# A nanobody against acetolactate synthase

The starting design is a 125-residue nanobody that sits against acetolactate synthase from Alphaproteobacteria mainly through its CDR2 and CDR3 loops. All structures and binding effects here come from computation, not from experiments.

Target sequence: MSAVFCFSVHSEPSPSALPRVLEVFAHRGYVPERCHARLEGRDGQELAIEVQLGGLDPAEAERLAKRLERIVTVDAVLWTEKKRCLVPSSPS

Starting nanobody: QVQLVESGGGSVQAGGSLRLSCAASGNILSFYAMGWFRQGPGKEREGVASIKTLTGYTYYTDSVKGRFTISQDNAKNTIYLQMNSLKPEDTAMYFCAGPTLKGPGHLEPERYDYWGRGTQVTVSS

Predicted complex (target, then binder):
């Protein structure tokens, strides 16, 4: 059973910030399971980007986080591991 | 060790303009961020404007947006604060600060390692 990794990226709100963050995952061959971006802080002066995906271990998550931190617009990256929730039976 | 020297302060009537300068003793591209702070009579030091020196991205406190502009000249290792439409409430000692470590909180004084001695700005009615 693989874990889900949640990355929280805090960045200046430039037009290129979200694409550059997503490019890090794409370049490594990952498709995020979920991605959410929002402006935060006083008058929207900060951009928060959350990316969730599985198929990692903590060492790979840390390597991705370090790559994200290299993005010049990015101020901070945090990540956490969570157990994948079992989805209740869906009508699929 | 970093030295920061402010200049350009003075007295001006409300509605006037001033430009502050802050010359750094080192390469400001290595500073991550620099900023302008101010302290009015009986008040705590507050962030006014800051700039991330590699990207040029700027942050402003609400009360100065649209009136003040922070900028940098990398060749001179200098940042500026262009202050337009000055108001009496802008009266304060203005301080230059930098560098910071990488991180959020660009208008928080505790993030900044070194400080200038300040330059006085007085705006009369």
């Amino acid at each position: 059973m693989s874990a889900v990794f949640c990355f929280s990226v805090h960045s200046e709100p430039s037009p290129s910030a979200l694409p550059r963050v997503l490019e890090v995952f794409a370049h490594r061959g990952y498709v995020p399971e979920r991605c959410h971006a929002r402006l935060e802080g006083r008058d929207g002066q900060e951009l928060a980007i959350e990316v969730q995906l599985g198929g990692l271990d903590p060492a790979e998550a840390e390597r991705l986080a370090k790559r994200l931190e290299r993005i010049v617009t990015v101020d901070a990256v945090l990540w956490t591991e969570k157990k994948r929730c079992l989805v209740p039976s869906s009508p699929s | 060790q970093v030295q920061l020297v402010e200049s350009g302060g003075g007295s001006v009537q409300a509605g006037g303009s001033l430009r502050l300068s802050c010359a750094a003793s080192g390469n400001i591209l290595s500073f991550y961020a620099m900023g302008w702070f101010r302290q009015g009579p009986g008040k705590e030091r507050e962030g006014v404007a800051s700039i991330k020196t590699l990207t040029g991205y700027t942050y402003y406190t609400d009360s100065v947006k649209g009136r003040f502009t922070i900028s940098q000249d990398n060749a001179k290792n200098t940042i500026y604060l262009q202050m337009n439409s000055l108001k009496p409430e802008d009266t304060a000692m203005y301080f230059c600060a930098g560098p910071t470590l990488k991180g959020p909180g660009h208008l928080e004084p505790e993030r900044y390692d070194y400080w200038g001695r300040g330059t006085q700005v007085t705006v009369s009615s």

Numbering runs sequentially along each chain and follows no antibody scheme. In CDR2, Lys52 forms salt bridges with the target's Glu12 and Asp75, while Leu54, Thr55, Tyr57 and Tyr59 lie against target loops at Glu12, Pro13, Gln45 and Val72. CDR1's Tyr32 and CDR3's His106 hydrogen-bond to the target's Asp75, and CDR3's Lys102 to its backbone. Framework residues Asp62 and Lys65 meet the target's Arg42 and Asp43. Each step makes one swap in the best design so far and is judged against that design.

## The CDR3 and CDR2 loops

What happens with H106Y in CDR3?

The modelled interaction gets weaker. His106 hydrogen-bonds to Asp75 on a target strand, whereas the tyrosine variant cannot be placed reliably. The longer side chain may not reproduce that bond's geometry.

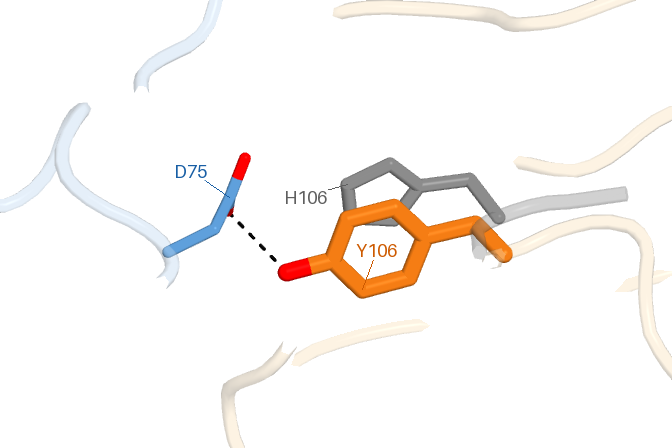
H106Y beside the target's Asp75, with the old side chain gray, the new one orange and target residues blue. In every panel, a dashed line is a polar contact in that particular model; the description keeps to bonds found in a majority of the models.

How does Y57R in CDR2 fare?

It is expected to reduce affinity sharply. Tyr57 rests against the target's Glu12 and Pro13, and with arginine the binding position becomes uncertain. A charge complementary to Glu12 apparently cannot replace the ring.

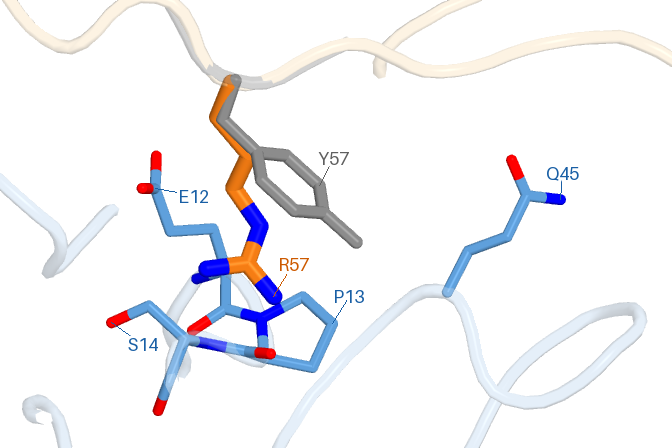
Y57R, overlaid on the earlier design's pose, with the target's Glu12, Pro13, Ser14 and Gln45.

What about L107W in CDR3?

The predicted effect is negative. Leu107 only grazes the target's Arg42, yet tryptophan leaves the complex without a dependable arrangement. So slight an original contact does not explain the loss.

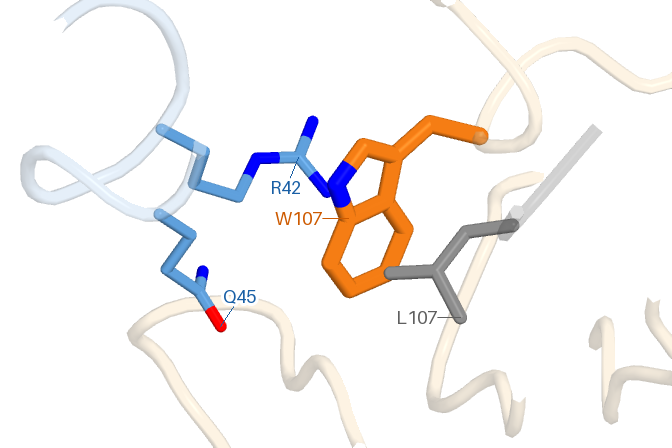
L107W with the target's Arg42 and Gln45.

What does P99G do in CDR3?

The modelled interaction gets much stronger, and this becomes the best design so far. Neither proline nor glycine keeps steady contact with the target, so the cause is probably indirect. Glycine's freer backbone may let CDR3 settle more favorably.

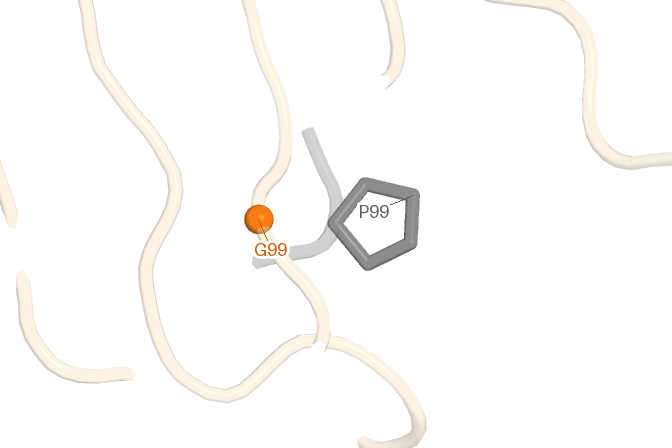
P99G, with no target residue near enough to be drawn.

With Gly99 in place, what comes of H106S?

This swap is predicted to destabilize the complex. Serine gives up the hydrogen bond to the target's Asp75 and merely brushes its Glu46. The binder's Tyr32 and Pro104 also lose their hold on Asp75. Together with the tyrosine result, this suggests that histidine has the reach and shape the site needs.

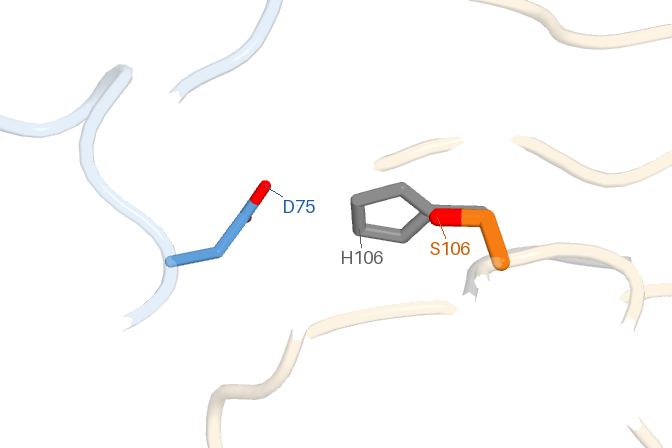
H106S with the target's Asp75.

## The CDR2 tyrosines and CDR3's Leu107

Where does Y59H lead?

The predicted effect is strongly negative. Tyr59 lies against the target's Gln45, which the smaller histidine hardly reaches. The binder's Tyr57 gains a hydrogen bond to the Gln45 backbone, but its Pro104 comes away from Asp75. The larger ring seems to help seat the nanobody.

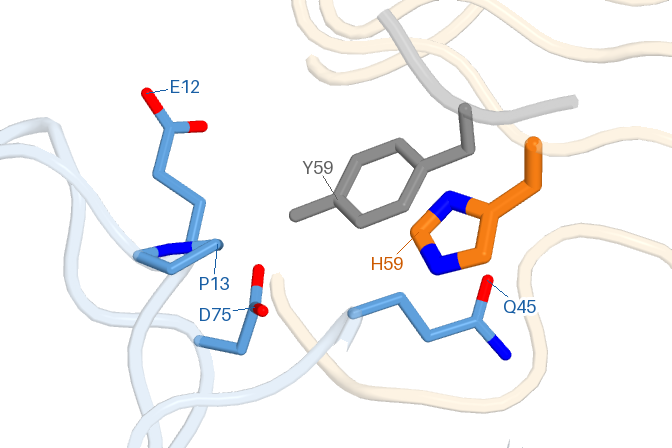
Y59H with the target's Glu12, Pro13, Gln45 and Asp75.

And Y57D?

The modelled interaction gets far weaker. The ring that covers the target's Glu12 and Pro13 is gone, and no trustworthy pose emerges. Aspartate might repel Glu12, but since arginine also does badly, losing the ring is the likelier shared cause.

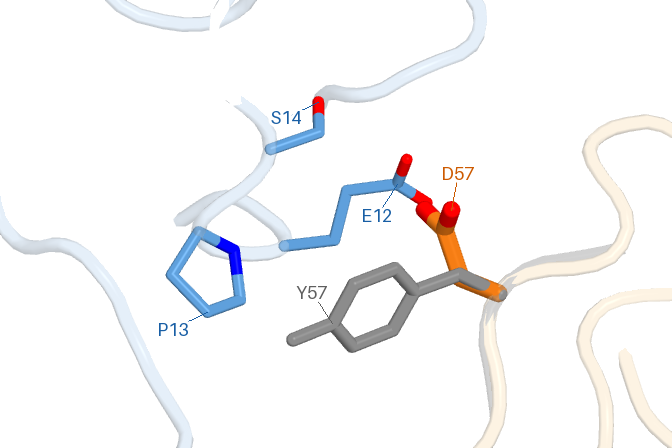
Y57D, superimposed on the earlier design's pose, with the target's Glu12, Pro13 and Ser14.

How does L107R turn out?

A large drop in affinity is expected. Leu107 has no lasting target contact in the best design so far, yet the arginine variant's placement is unclear. Contacts offer no explanation, though both replacements are larger than leucine and might disturb the loop.

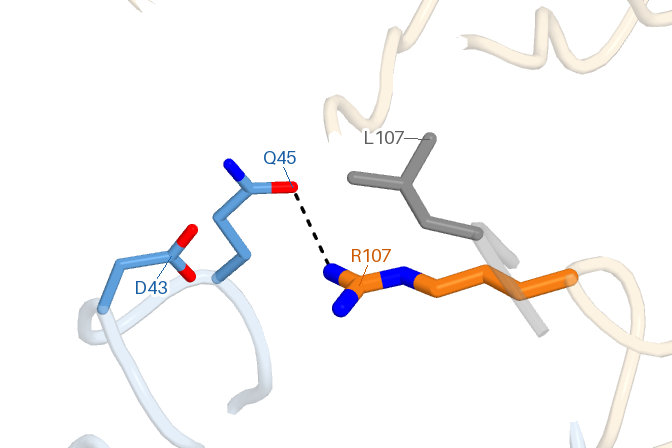
L107R with the target's Asp43 and Gln45.

## The middle of CDR3

What is the effect of L101K?

It is predicted to stabilize the complex, so Lys101 is carried forward with Gly99. Neither side chain touches the target consistently. Contacts shift around the target's Asp75, where the binder's His106 now packs while Tyr32 and Pro104 let go. That exchange does not clearly account for the gain, though lysine may suit an exposed spot near an acidic surface.

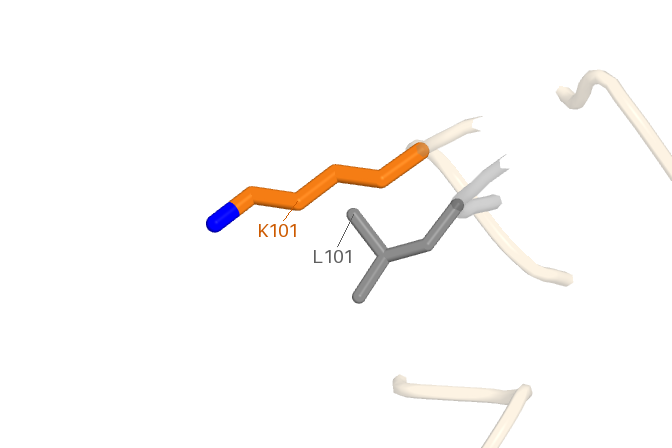
L101K, with no target residue within drawing range.

What follows from P104I?

This swap is expected to enhance affinity, and it joins the best design so far. Pro104 only skims the target's Asp75 and Ala76, while isoleucine packs against His10 and Asp75. Its branched, nonpolar side chain probably fills space over these strand residues that proline leaves open.

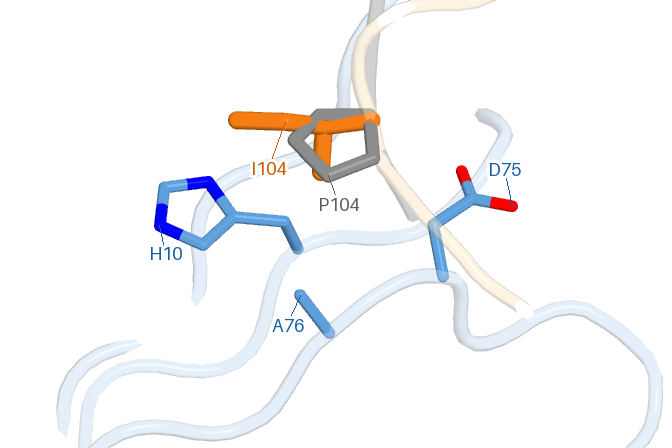
P104I with the target's His10, Asp75 and Ala76.

## Around the target's Glu12 and Asp75

What does K52R bring to CDR2?

It is predicted to destabilize the complex severely. Lys52 bridges the target's Glu12 and Asp75 and hydrogen-bonds to its Thr73 backbone. Arginine keeps Glu12, loses Asp75 and moves its backbone bond to Val72. The binder's Tyr32 regains Asp75, but Tyr57 loses a hydrogen bond it has acquired to Gln45, and His106 stops packing on Asp75. Lysine's compact charged tip seems to fit better between the acids.

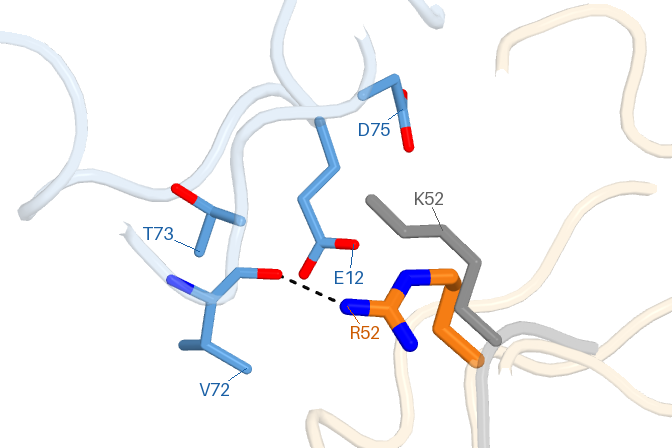
K52R with the target's Glu12, Val72, Thr73 and Asp75.

How does I104H compare?

The modelled interaction weakens. Histidine loses isoleucine's packing on the target's His10 and scarcely meets Asp75. The binder's Tyr57 and Thr58 also lose hydrogen bonds to Gln45. A flat, polar ring appears to fill this spot less well than a branched hydrocarbon.

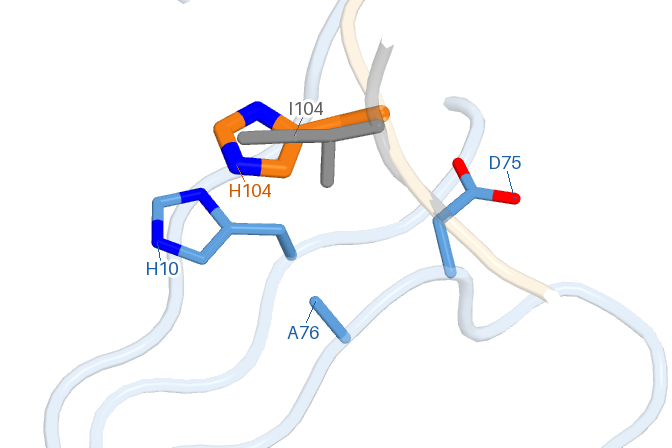
I104H with the target's His10, Asp75 and Ala76.

What happens with Y57L in CDR2?

Predicted affinity falls steeply. Leucine still touches the target's Glu12, but loses Pro13 and cannot hydrogen-bond to Gln45. The binder's Thr58 backbone bond to Gln45 also goes, as does the packing of Asp62 on Arg42 and His106 on Asp75. Hydrophobicity alone seems insufficient here.

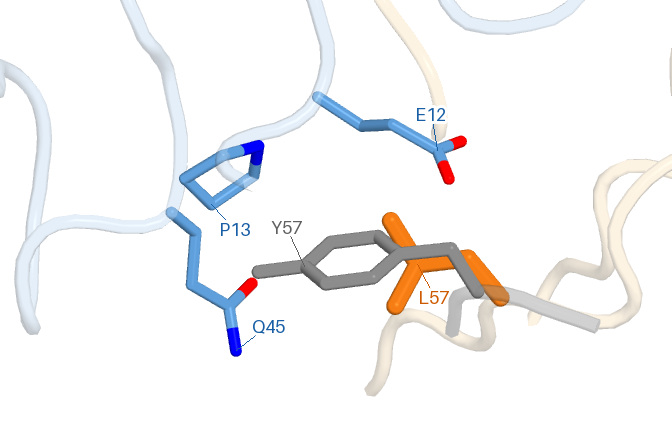
Y57L with the target's Glu12, Pro13 and Gln45.

What about T55K, in the same loop?

The predicted effect is heavily negative. Thr55 hydrogen-bonds to the target's Glu12 and nestles against Glu12, Val72 and Thr73. With lysine, the nanobody's position is unresolved. The site may be too snug for a long side chain, despite the attractive charge.

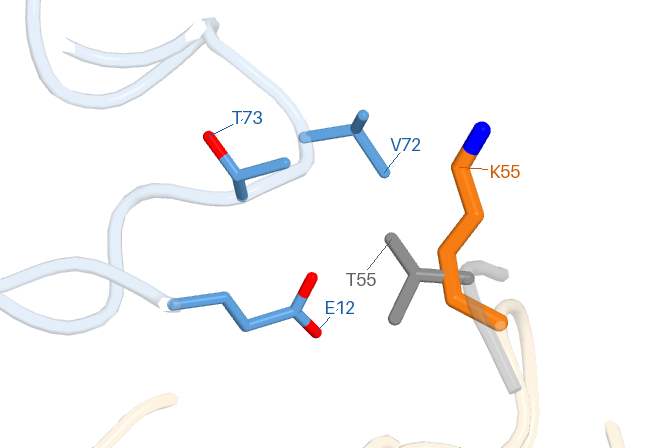
T55K with the target's Glu12, Val72 and Thr73.

What does G103A do in CDR3?

The modelled interaction is essentially unchanged, and Gly103 stays. Both residues make a backbone-to-backbone hydrogen bond with the target's Asp75. That bond needs no side chain, and the added methyl seems to be tolerated.

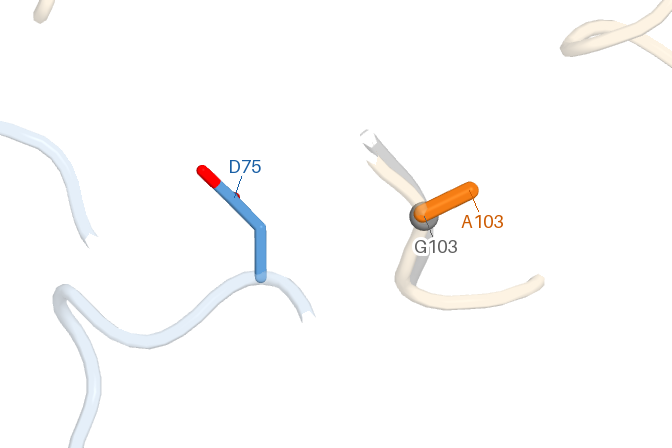
G103A with the target's Asp75.

And Y57Q, back in CDR2?

It is expected to reduce affinity. Glutamine keeps contact with the target's Glu12 but loses Pro13 and the hydrogen bond to Gln45, and the binder's Thr58 releases Gln45 too. The penalty is milder than with leucine, which fares much worse against the same design, perhaps because glutamine keeps some of tyrosine's length and polarity.

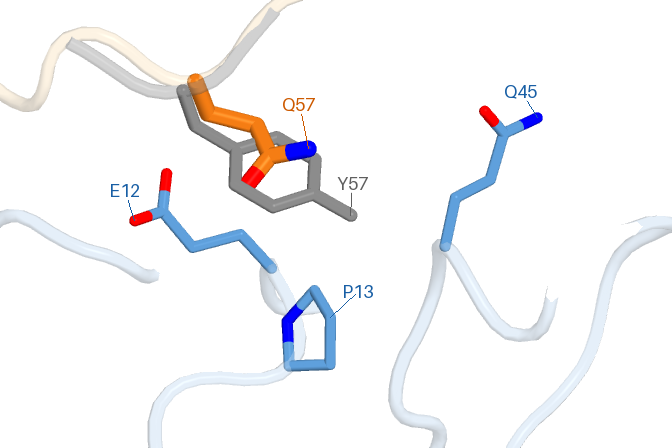
Y57Q with the target's Glu12, Pro13 and Gln45.

## The interface as a whole

The best design overall carries P99G, L101K and P104I. Its pose is modelled with confidence, and its predicted interaction is much stronger than the starting design's.

Final nanobody: QVQLVESGGGSVQAGGSLRLSCAASGNILSFYAMGWFRQGPGKEREGVASIKTLTGYTYYTDSVKGRFTISQDNAKNTIYLQMNSLKPEDTAMYFCAGGTKKGIGHLEPERYDYWGRGTQVTVSS

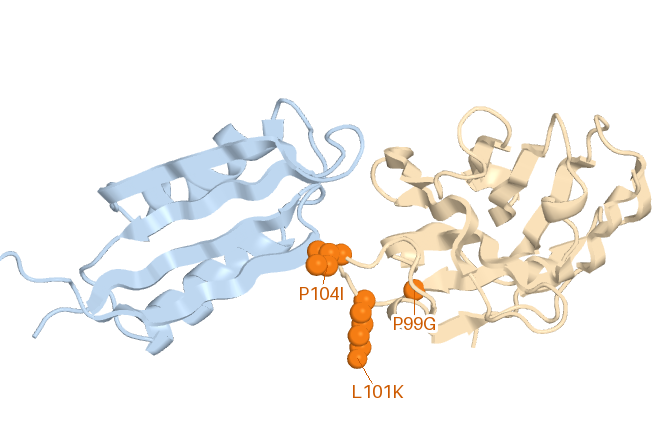
The final complex, with the target pale blue, the binder pale orange and side chains that differ from the start as orange spheres.

What does this target want from a binder?

The predictions favor an interface built around the target's Glu12 and Asp75. In CDR2, that means lysine at 52 to bridge both acids, small, hydroxyl-bearing threonine at 55, and tyrosines at 57 and 59 to cover Glu12, Pro13 and Gln45. In CDR3, they favor branched, nonpolar isoleucine at 104 against the target's His10 and Asp75, histidine at 106, and a backbone bond to Asp75 from glycine or alanine at 103. Away from direct contact, flexible glycine at 99 and lysine at 101 are preferred. The binder's Leu54, Asp62, Lys65 and Lys102 also make contacts, but their importance is untested.

The predictions argue against replacing either CDR2 tyrosine, putting histidine at 104 or enlarging Leu107. They also discourage forcing long, positively charged side chains into 55 or 57, or arginine into 52: near this target's acids, fit appears to matter as much as charge.